The binder, a nanobody, covers a surface of a bacterial DUF411 domain-containing protein where a helix, neighbouring loops and a stretch of strand meet. Exposed leucine, methionine and proline side chains lie there among charged and polar groups. All structures and changes in binding described here are computed, and none has been checked by measurement.

Target sequence: MHVYKTETCGCCSLWVEHMEAAGFEVTVENLSNADLMALKERHGIPLELTSCHTALAGGYVFEGHIPAQSVKSFLEDSPEVAGLAVPGMPLGSPGMEHPRPQPYDVIAFDGKGNRTVFAHIDPR

Starting nanobody: EVQLVESGGGLVQPGGSLRLSCAASGSTSGFIAMAWYRQAPGKGRELVAGIVVGDMTRYADSVKGRFTISRDNAKNTLYLQMNSLRPEDTAVYYCAFFNRGSSTGSIPDYWGQGTLVTVSS

The predicted pose of the binder on its target:
Amino acid sequence: MHVYKTETCGCCSLWVEHMEAAGFEVTVENLSNADLMALKERHGIPLELTSCHTALAGGYVFEGHIPAQSVKSFLEDSPEVAGLAVPGMPLGSPGMEHPRPQPYDVIAFDGKGNRTVFAHIDPR
Amino acid sequence: EVQLVESGGGLVQPGGSLRLSCAASGSTSGFIAMAWYRQAPGKGRELVAGIVVGDMTRYADSVKGRFTISRDNAKNTLYLQMNSLRPEDTAVYYCAFFNRGSSTGSIPDYWGQGTLVTVSS
Repeated sequence: MHVYKTETCGCCSLWVEHMEAAGFEVTVENLSNADLMALKERHGIPLELTSCHTALAGGYVFEGHIPAQSVKSFLEDSPEVAGLAVPGMPLGSPGMEHPRPQPYDVIAFDGKGNRTVFAHIDPR
Repeated sequence: EVQLVESGGGLVQPGGSLRLSCAASGSTSGFIAMAWYRQAPGKGRELVAGIVVGDMTRYADSVKGRFTISRDNAKNTLYLQMNSLRPEDTAVYYCAFFNRGSSTGSIPDYWGQGTLVTVSS
């Protein structure tokens, strides 16, 4: 798994630690804000699904603070979509641990604008 | 519910500048992204600029280097600084917000009523 983030993104680094703890081999590349946004555009990540970091694995895009279990389940299924996203930085998502966490969805998306809820996460 | 009110549009000569503002009111917690769209006569709405988490920004290729999106969280206001304006920038400009609660939607949850920008010699 190769992760793109900005150098100063603390929650991105905590997410990398979460993925490593789950057994992923992770490489990291730091980009400027502009280069990171250009990367997201090249991979077809819509504005409304954007998060602070982007990971590539198995020919898929993983955008944001996705639980490692969701990534594992997705890769096992090998669906014909572009990848998964957790838009923004929901409190309680991996790398965003908080005393008042909030529910969030893991979204499967393709390059044609189709989207589905892959998993609903309630960290409360 | 959220209400969005755009301002700052008007008539300007080519090469001129305008600054658009979008004031948001109501319950604004949970926004994922904020954006400016525009609609030229006879065309669909197109994304002009967007700002997301971490203040990362995107721009349509046609406006890169000329337009700057920014926001003021304390005032709940989104801005678009438009420089080096061209006749093809003539359009109604819309402020639009995406809320976390619309997790599968590709369309903004809230739209303003629009502000007209006319670039004419």

Numbering runs sequentially along each chain, not by an antibody scheme, and every swap is in the binder. Of its binding loops, CDR1 rests on target Leu47, Glu48 and Pro87. CDR2 covers the target helix around Met37 and the loop that follows, while CDR3 reaches from target Glu48 to Gln102, Asp105 and Arg115. This nanobody is the first working design.

## Round 1: positions 50 and 103

Swapping glycine 50 to methionine and serine 103 to tryptophan gives a far poorer predicted binder. In the working design, Gly50 of CDR2 grazes target Leu47, and Ser103 of CDR3 hydrogen-bonds to target Asp105. The variant cannot be placed reliably on the target, so its contacts are unknown. Added bulk at either site, or loss of the serine hydroxyl, could be responsible.

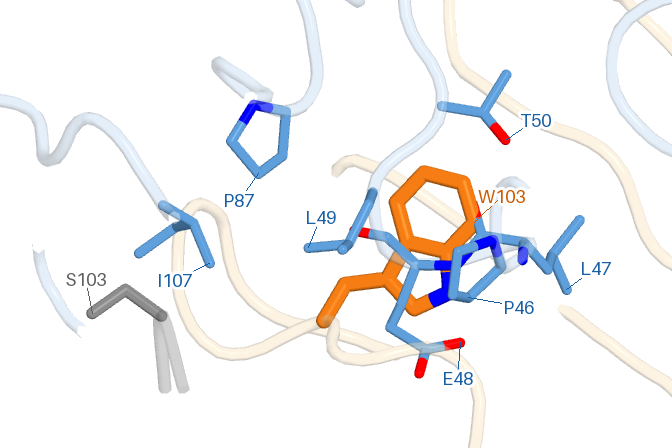
Serine 103 to tryptophan is overlaid on the earlier pose near target Leu47, Glu48 and Pro87, with the old side chain gray, the new one orange and target residues blue. These views use one predicted model apiece and draw its polar contacts as dashes; only those that persist from model to model count as bonds in the text.

## Round 2: positions 98 and 106

With phenylalanine 98 to lysine and serine 106 to tryptophan, both in CDR3, the nanobody is a much poorer predicted binder. Phe98 lies against target Glu48, while Ser106 brushes target Glu48 and Arg115. A lysine might seem a natural partner for the glutamate, but no dependable complex emerges, and the two swaps cannot be judged separately.

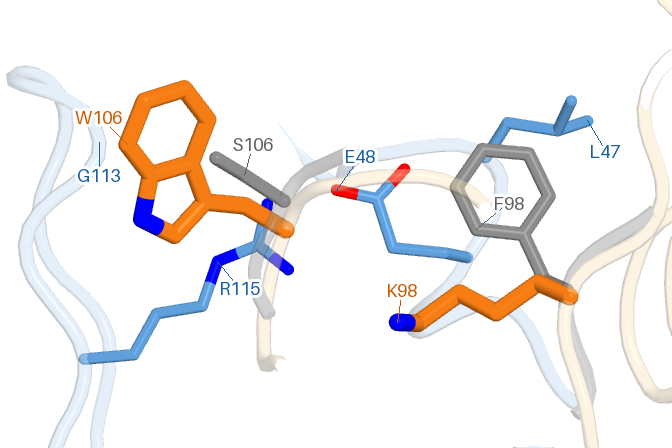
Phenylalanine 98 to lysine and serine 106 to tryptophan are overlaid on the earlier pose beside target Leu47, Glu48 and Arg115.

## Round 3: positions 104 and 106

Threonine 104 to glutamine, paired with serine 106 to tyrosine, makes a far poorer predicted binder. Before the swaps, Thr104 rests on target Thr116 and Ser106 makes only glancing contact. Both replacements are larger and may not fit this stretch of CDR3, though the variant's position is too uncertain to tell.

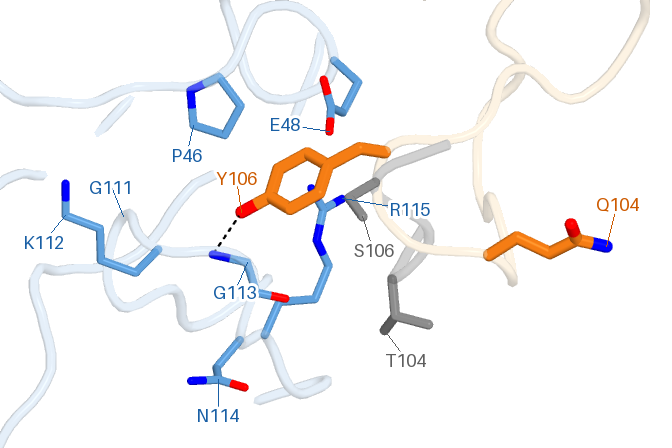
Threonine 104 to glutamine and serine 106 to tyrosine appear with target Glu48, Asn114 and Arg115.

## Round 4: positions 52 and 57

In CDR2, valine 52 to leucine and threonine 57 to tyrosine yield a much poorer predicted binder. Val52 sits against target Leu47 and Thr50, and Thr57 just reaches target Met37. Enlarging residues so close to the surface could push the loop away, but there is no trustworthy arrangement in which to check this.

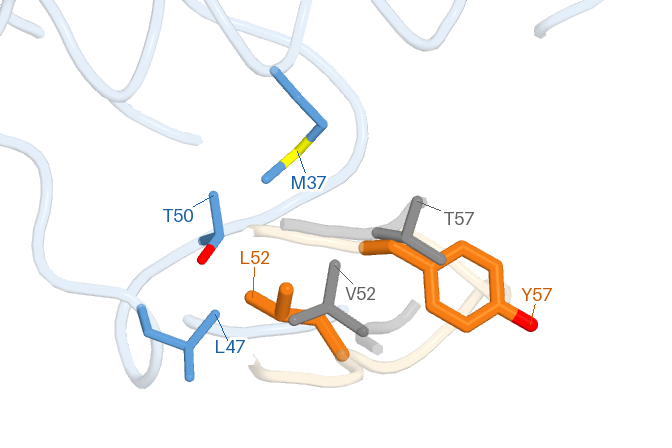
Valine 52 to leucine and threonine 57 to tyrosine are shown with target Met37, Leu47 and Thr50.

## Round 5: position 58

Arginine 58 to phenylalanine, on its own, produces a far poorer predicted binder. This CDR2 arginine lies along target Met37, Glu41 and Leu47 and hydrogen-bonds to the backbone of target Ile45. The variant has no clear placement. A rigid ring may be unable to follow this partly charged surface as a long, flexible side chain does.

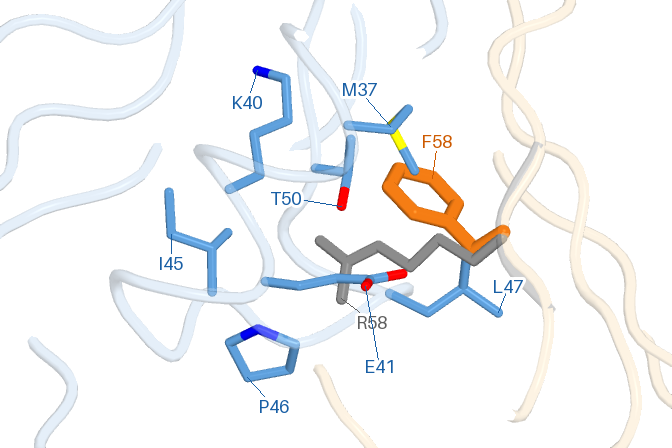
Arginine 58 to phenylalanine is overlaid on the earlier pose among target Met37, Glu41, Ile45 and Leu47.

## Round 6: positions 103 and 105

The swaps are serine 103 to phenylalanine and glycine 105 to glutamine, and the result is a much poorer predicted binder. Phenylalanine cannot reproduce the serine's hydrogen bond to target Asp105. Gly105 bonds through its backbone to target Arg115, possibly in a conformation that a side chain would hinder. Neither idea can be confirmed, as the new contacts are unresolved.

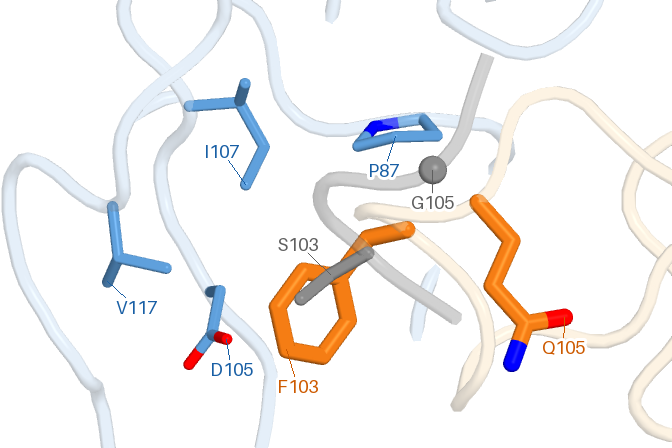
Serine 103 to phenylalanine and glycine 105 to glutamine appear near target Pro87, Asp105 and Ile107.

## Round 7: positions 103 and 105

Serine 103 to asparagine with glycine 105 to methionine also gives a far poorer predicted binder, again without a reliable placement. Asparagine could in principle still bond to target Asp105, so keeping position 103 polar is not enough in this pair. Loss of Gly105 is shared with the previous round, which makes it a suspect without isolating it.

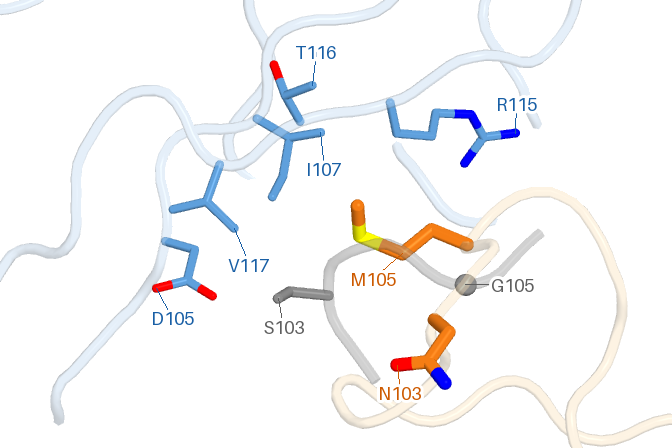
Serine 103 to asparagine and glycine 105 to methionine are shown with target Asp105, Arg115 and Thr116.

## Round 8: positions 98 and 103

Changing phenylalanine 98 to leucine and serine 103 to glycine leaves a much poorer predicted binder. The swaps remove the ring that meets target Glu48 and the hydroxyl that bonds to target Asp105, and no convincing complex remains. Both side chains shrink, so added bulk is not the only way to upset this loop.

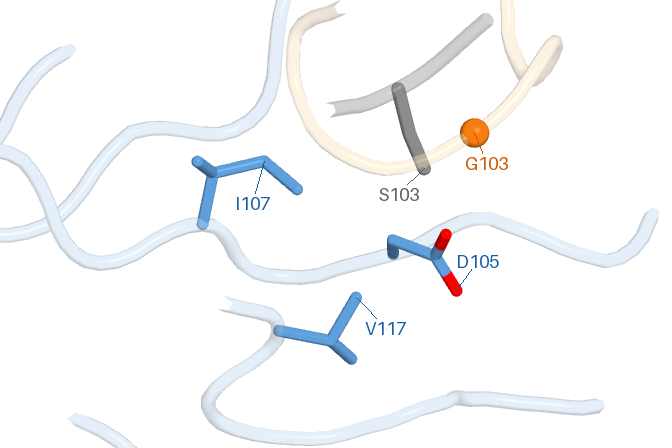
Serine 103 to glycine is shown beside target Asp105, Ile107 and Val117.

## Round 9: positions 98 and 106

Phenylalanine 98 to tyrosine and serine 106 to asparagine together make a far poorer predicted binder. Both are modest changes near target Glu48, one keeping a ring and the other a polar group. The old contacts do not explain so large a drop, and the new ones cannot be read. The working design is still the starting nanobody.

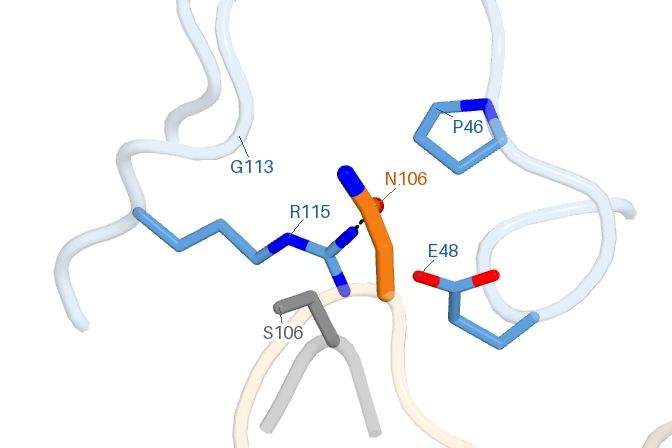
Serine 106 to asparagine appears with target Pro46, Glu48 and Arg115.

## Round 10: positions 32 and 52

Isoleucine 32 to valine in CDR1 and valine 52 to alanine in CDR2 give a better predicted binder. Val32 keeps the contacts with target Glu48 and Pro87, while Ala52 stays on target Thr50 and lets go of target Leu47. Smaller nonpolar groups may let the loops settle more comfortably, although neither swap can take the credit alone. Both enter the working design.

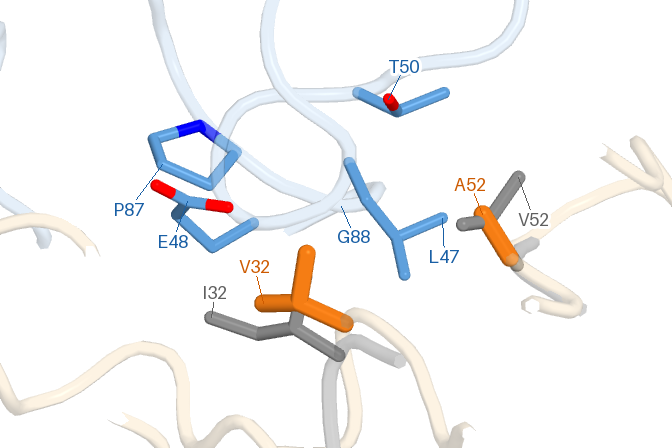
Isoleucine 32 to valine and valine 52 to alanine are shown with target Leu47, Glu48, Thr50 and Pro87.

## Round 11: positions 54 and 107

With glycine 54 to methionine and isoleucine 107 to leucine, the nanobody is a better predicted binder. Gly54 of CDR2 only skims target Asn33. Met54 bonds to that residue through its backbone and lays its side chain against target Cys9 and Cys52, whose sulfur-containing groups suit a flexible thioether. Binder position 107, in CDR3, has no stable contact before or after, so methionine is the likelier contributor, though it is not tested alone. Both swaps are carried forward.

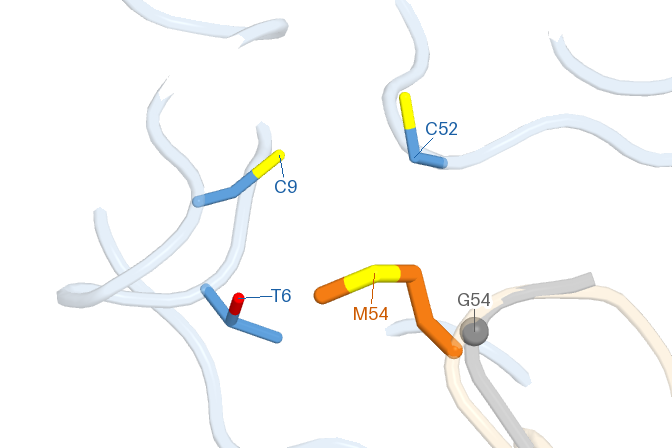
Glycine 54 to methionine appears beside target Thr6, Cys9 and Cys52.

## Round 12: positions 50 and 102

Glycine 50 to asparagine plus serine 102 to phenylalanine makes a much poorer predicted binder. Asn50 meets target Leu47 more fully than glycine does, while Phe102 loses the serine's faint contact with target Asp105. Meanwhile binder Ala52 leaves target Thr50, binder Met56 leaves target Cys52, and binder Arg58 loses its bond to the target Ile45 backbone. These losses suggest that a side chain at position 50 displaces CDR2, though Phe102 may contribute. Neither swap is kept.

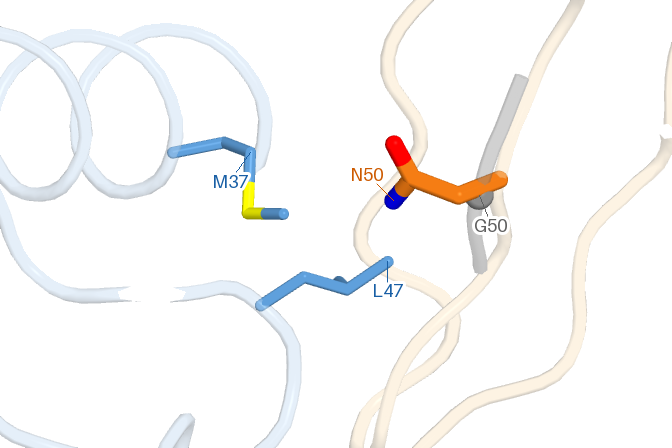
Glycine 50 to asparagine is shown with target Met37 and Leu47.

## Round 13: positions 98 and 100

Phenylalanine 98 to tyrosine and arginine 100 to threonine give a roughly equal predicted binder. Either ring rests on target Leu47 and Glu48. Arg100 of CDR3 lies on target Pro90 and hydrogen-bonds to target Gln102 and the Pro103 backbone, whereas Thr100 scarcely reaches target Pro87 and Pro90. The arginine's bonds may be worth little overall, perhaps because water competes for them. The working design stays as it is.

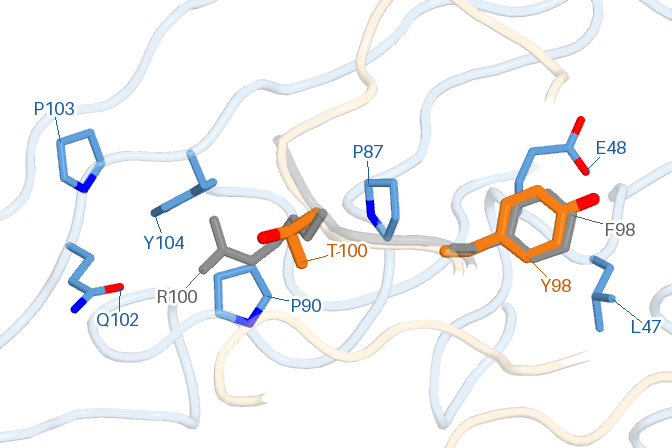
Phenylalanine 98 to tyrosine and arginine 100 to threonine appear with target Leu47, Glu48, Pro90 and Gln102.

## Round 14: position 108

The single swap of proline 108 to leucine yields a better predicted binder. Neither residue holds a contact with the target, but the interface shifts. Binder Gly105 gains a backbone-to-backbone hydrogen bond with target Asp105, binder Leu107 meets target Glu48, and binder Val53 meets target Thr50.

In exchange, binder Met56, Phe98 and Arg100 lose contact with target Cys52, Leu47 and the Pro103 backbone, respectively. Proline restricts the backbone, so replacing it plausibly lets CDR3 reseat. Leu108 joins the working design.

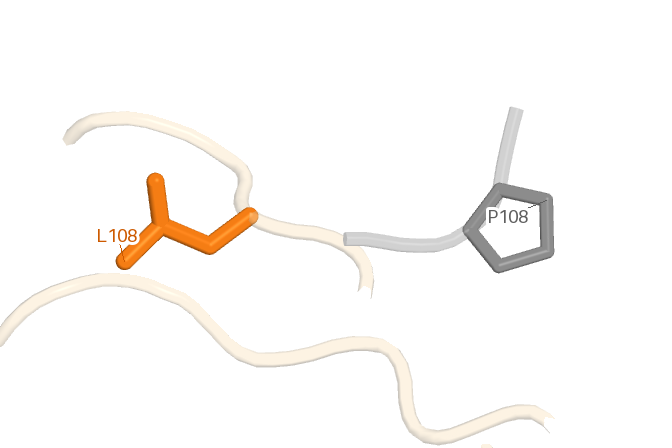
Proline 108 to leucine is shown with the old binder laid onto the new pose and no target residue near enough to draw.

## Round 15: positions 58 and 100

After arginine 58 to methionine and arginine 100 to threonine, the nanobody is a comparable predicted binder. Met58 retains target Met37 and Glu41 but gives up target Leu47 and the hydrogen bonds to Ile45 and Thr50. Thr100 merely grazes target Pro87, losing the arginine's bonds to that backbone and Gln102 and its contact with target Pro90 and Tyr104.

Binder Ala52 and Val53 also leave target Thr50, while Val53 picks up target Cys52. Flexible packing along the helix may matter more at position 58 than charge does. The swaps are not retained.

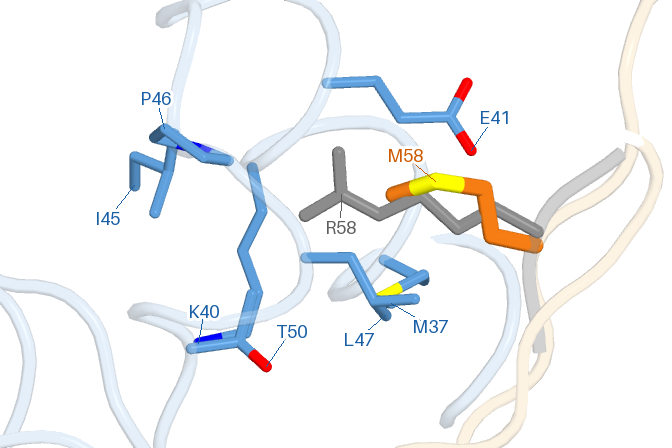
Arginine 58 to methionine appears among target Met37, Glu41, Ile45 and Thr50.

## Round 16: position 98

Phenylalanine 98 to tyrosine, now alone, makes neither a better nor a poorer predicted binder. The ring stays on target Glu48, and binder Val53 slips off target Thr50. This tolerance points toward Asn106 as the difficulty in round 9, although the working design has changed since then. Phe98 remains.

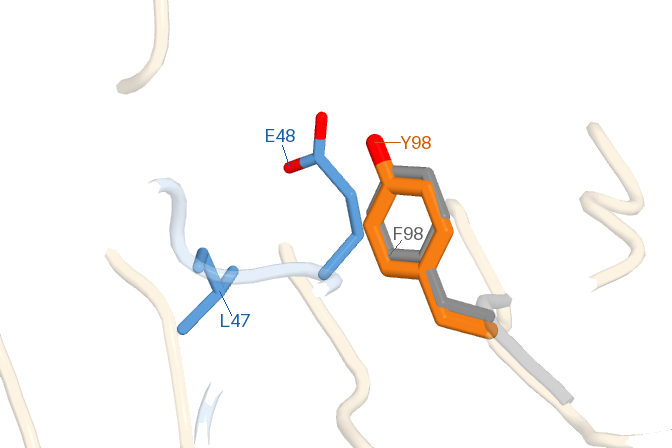
Phenylalanine 98 to tyrosine is shown beside target Leu47 and Glu48.

## The final design

The best design is the one from round 14, a far better predicted binder than the start, with a confidently modelled interface. It carries isoleucine 32 to valine, valine 52 to alanine, glycine 54 to methionine, isoleucine 107 to leucine and proline 108 to leucine.

Final sequence: EVQLVESGGGLVQPGGSLRLSCAASGSTSGFVAMAWYRQAPGKGRELVAGIAVMDMTRYADSVKGRFTISRDNAKNTLYLQMNSLRPEDTAVYYCAFFNRGSSTGSLLDYWGQGTLVTVSS

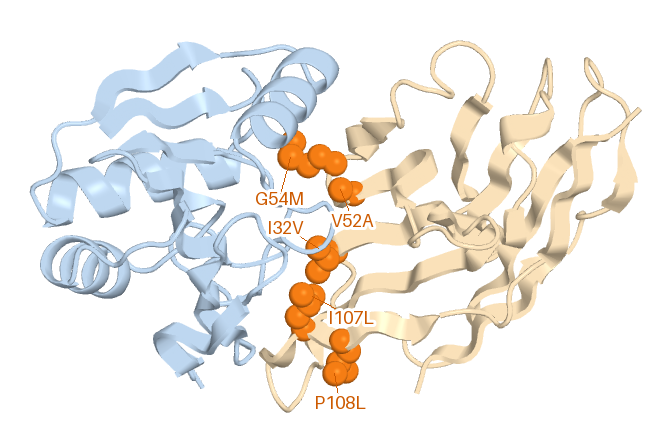
The whole final complex shows the target in pale blue and the binder in pale orange, with side chains that differ from the start as orange spheres.

## What this target wants

The predictions favor compact nonpolar binder residues against the target loops: Val32 on Glu48 and Pro87, Ala33 on Leu47, Ala52 on Thr50, and Val53 on Thr50, Ser51 and Met89. Long, flexible side chains suit the other CDR2 contacts, with Met54 reaching target Cys9 and Cys52, and binder Met56 and Arg58 lining the helix. Methionine also appears acceptable at position 58.

In CDR3, they favor an aromatic ring at 98 against target Glu48, glycine at 105 bonding to the target Asp105 backbone, and leucine over proline at 108. In that setting, binder Leu107 lies on target Glu48, Pro87 and Ile107. Binder Arg100 seems replaceable despite its hydrogen bonds.

The predictions disfavor phenylalanine at binder position 58. On the weaker evidence of paired swaps, they also argue against enlarging positions 50, 52 and 57 or altering the small residues from 102 to 106.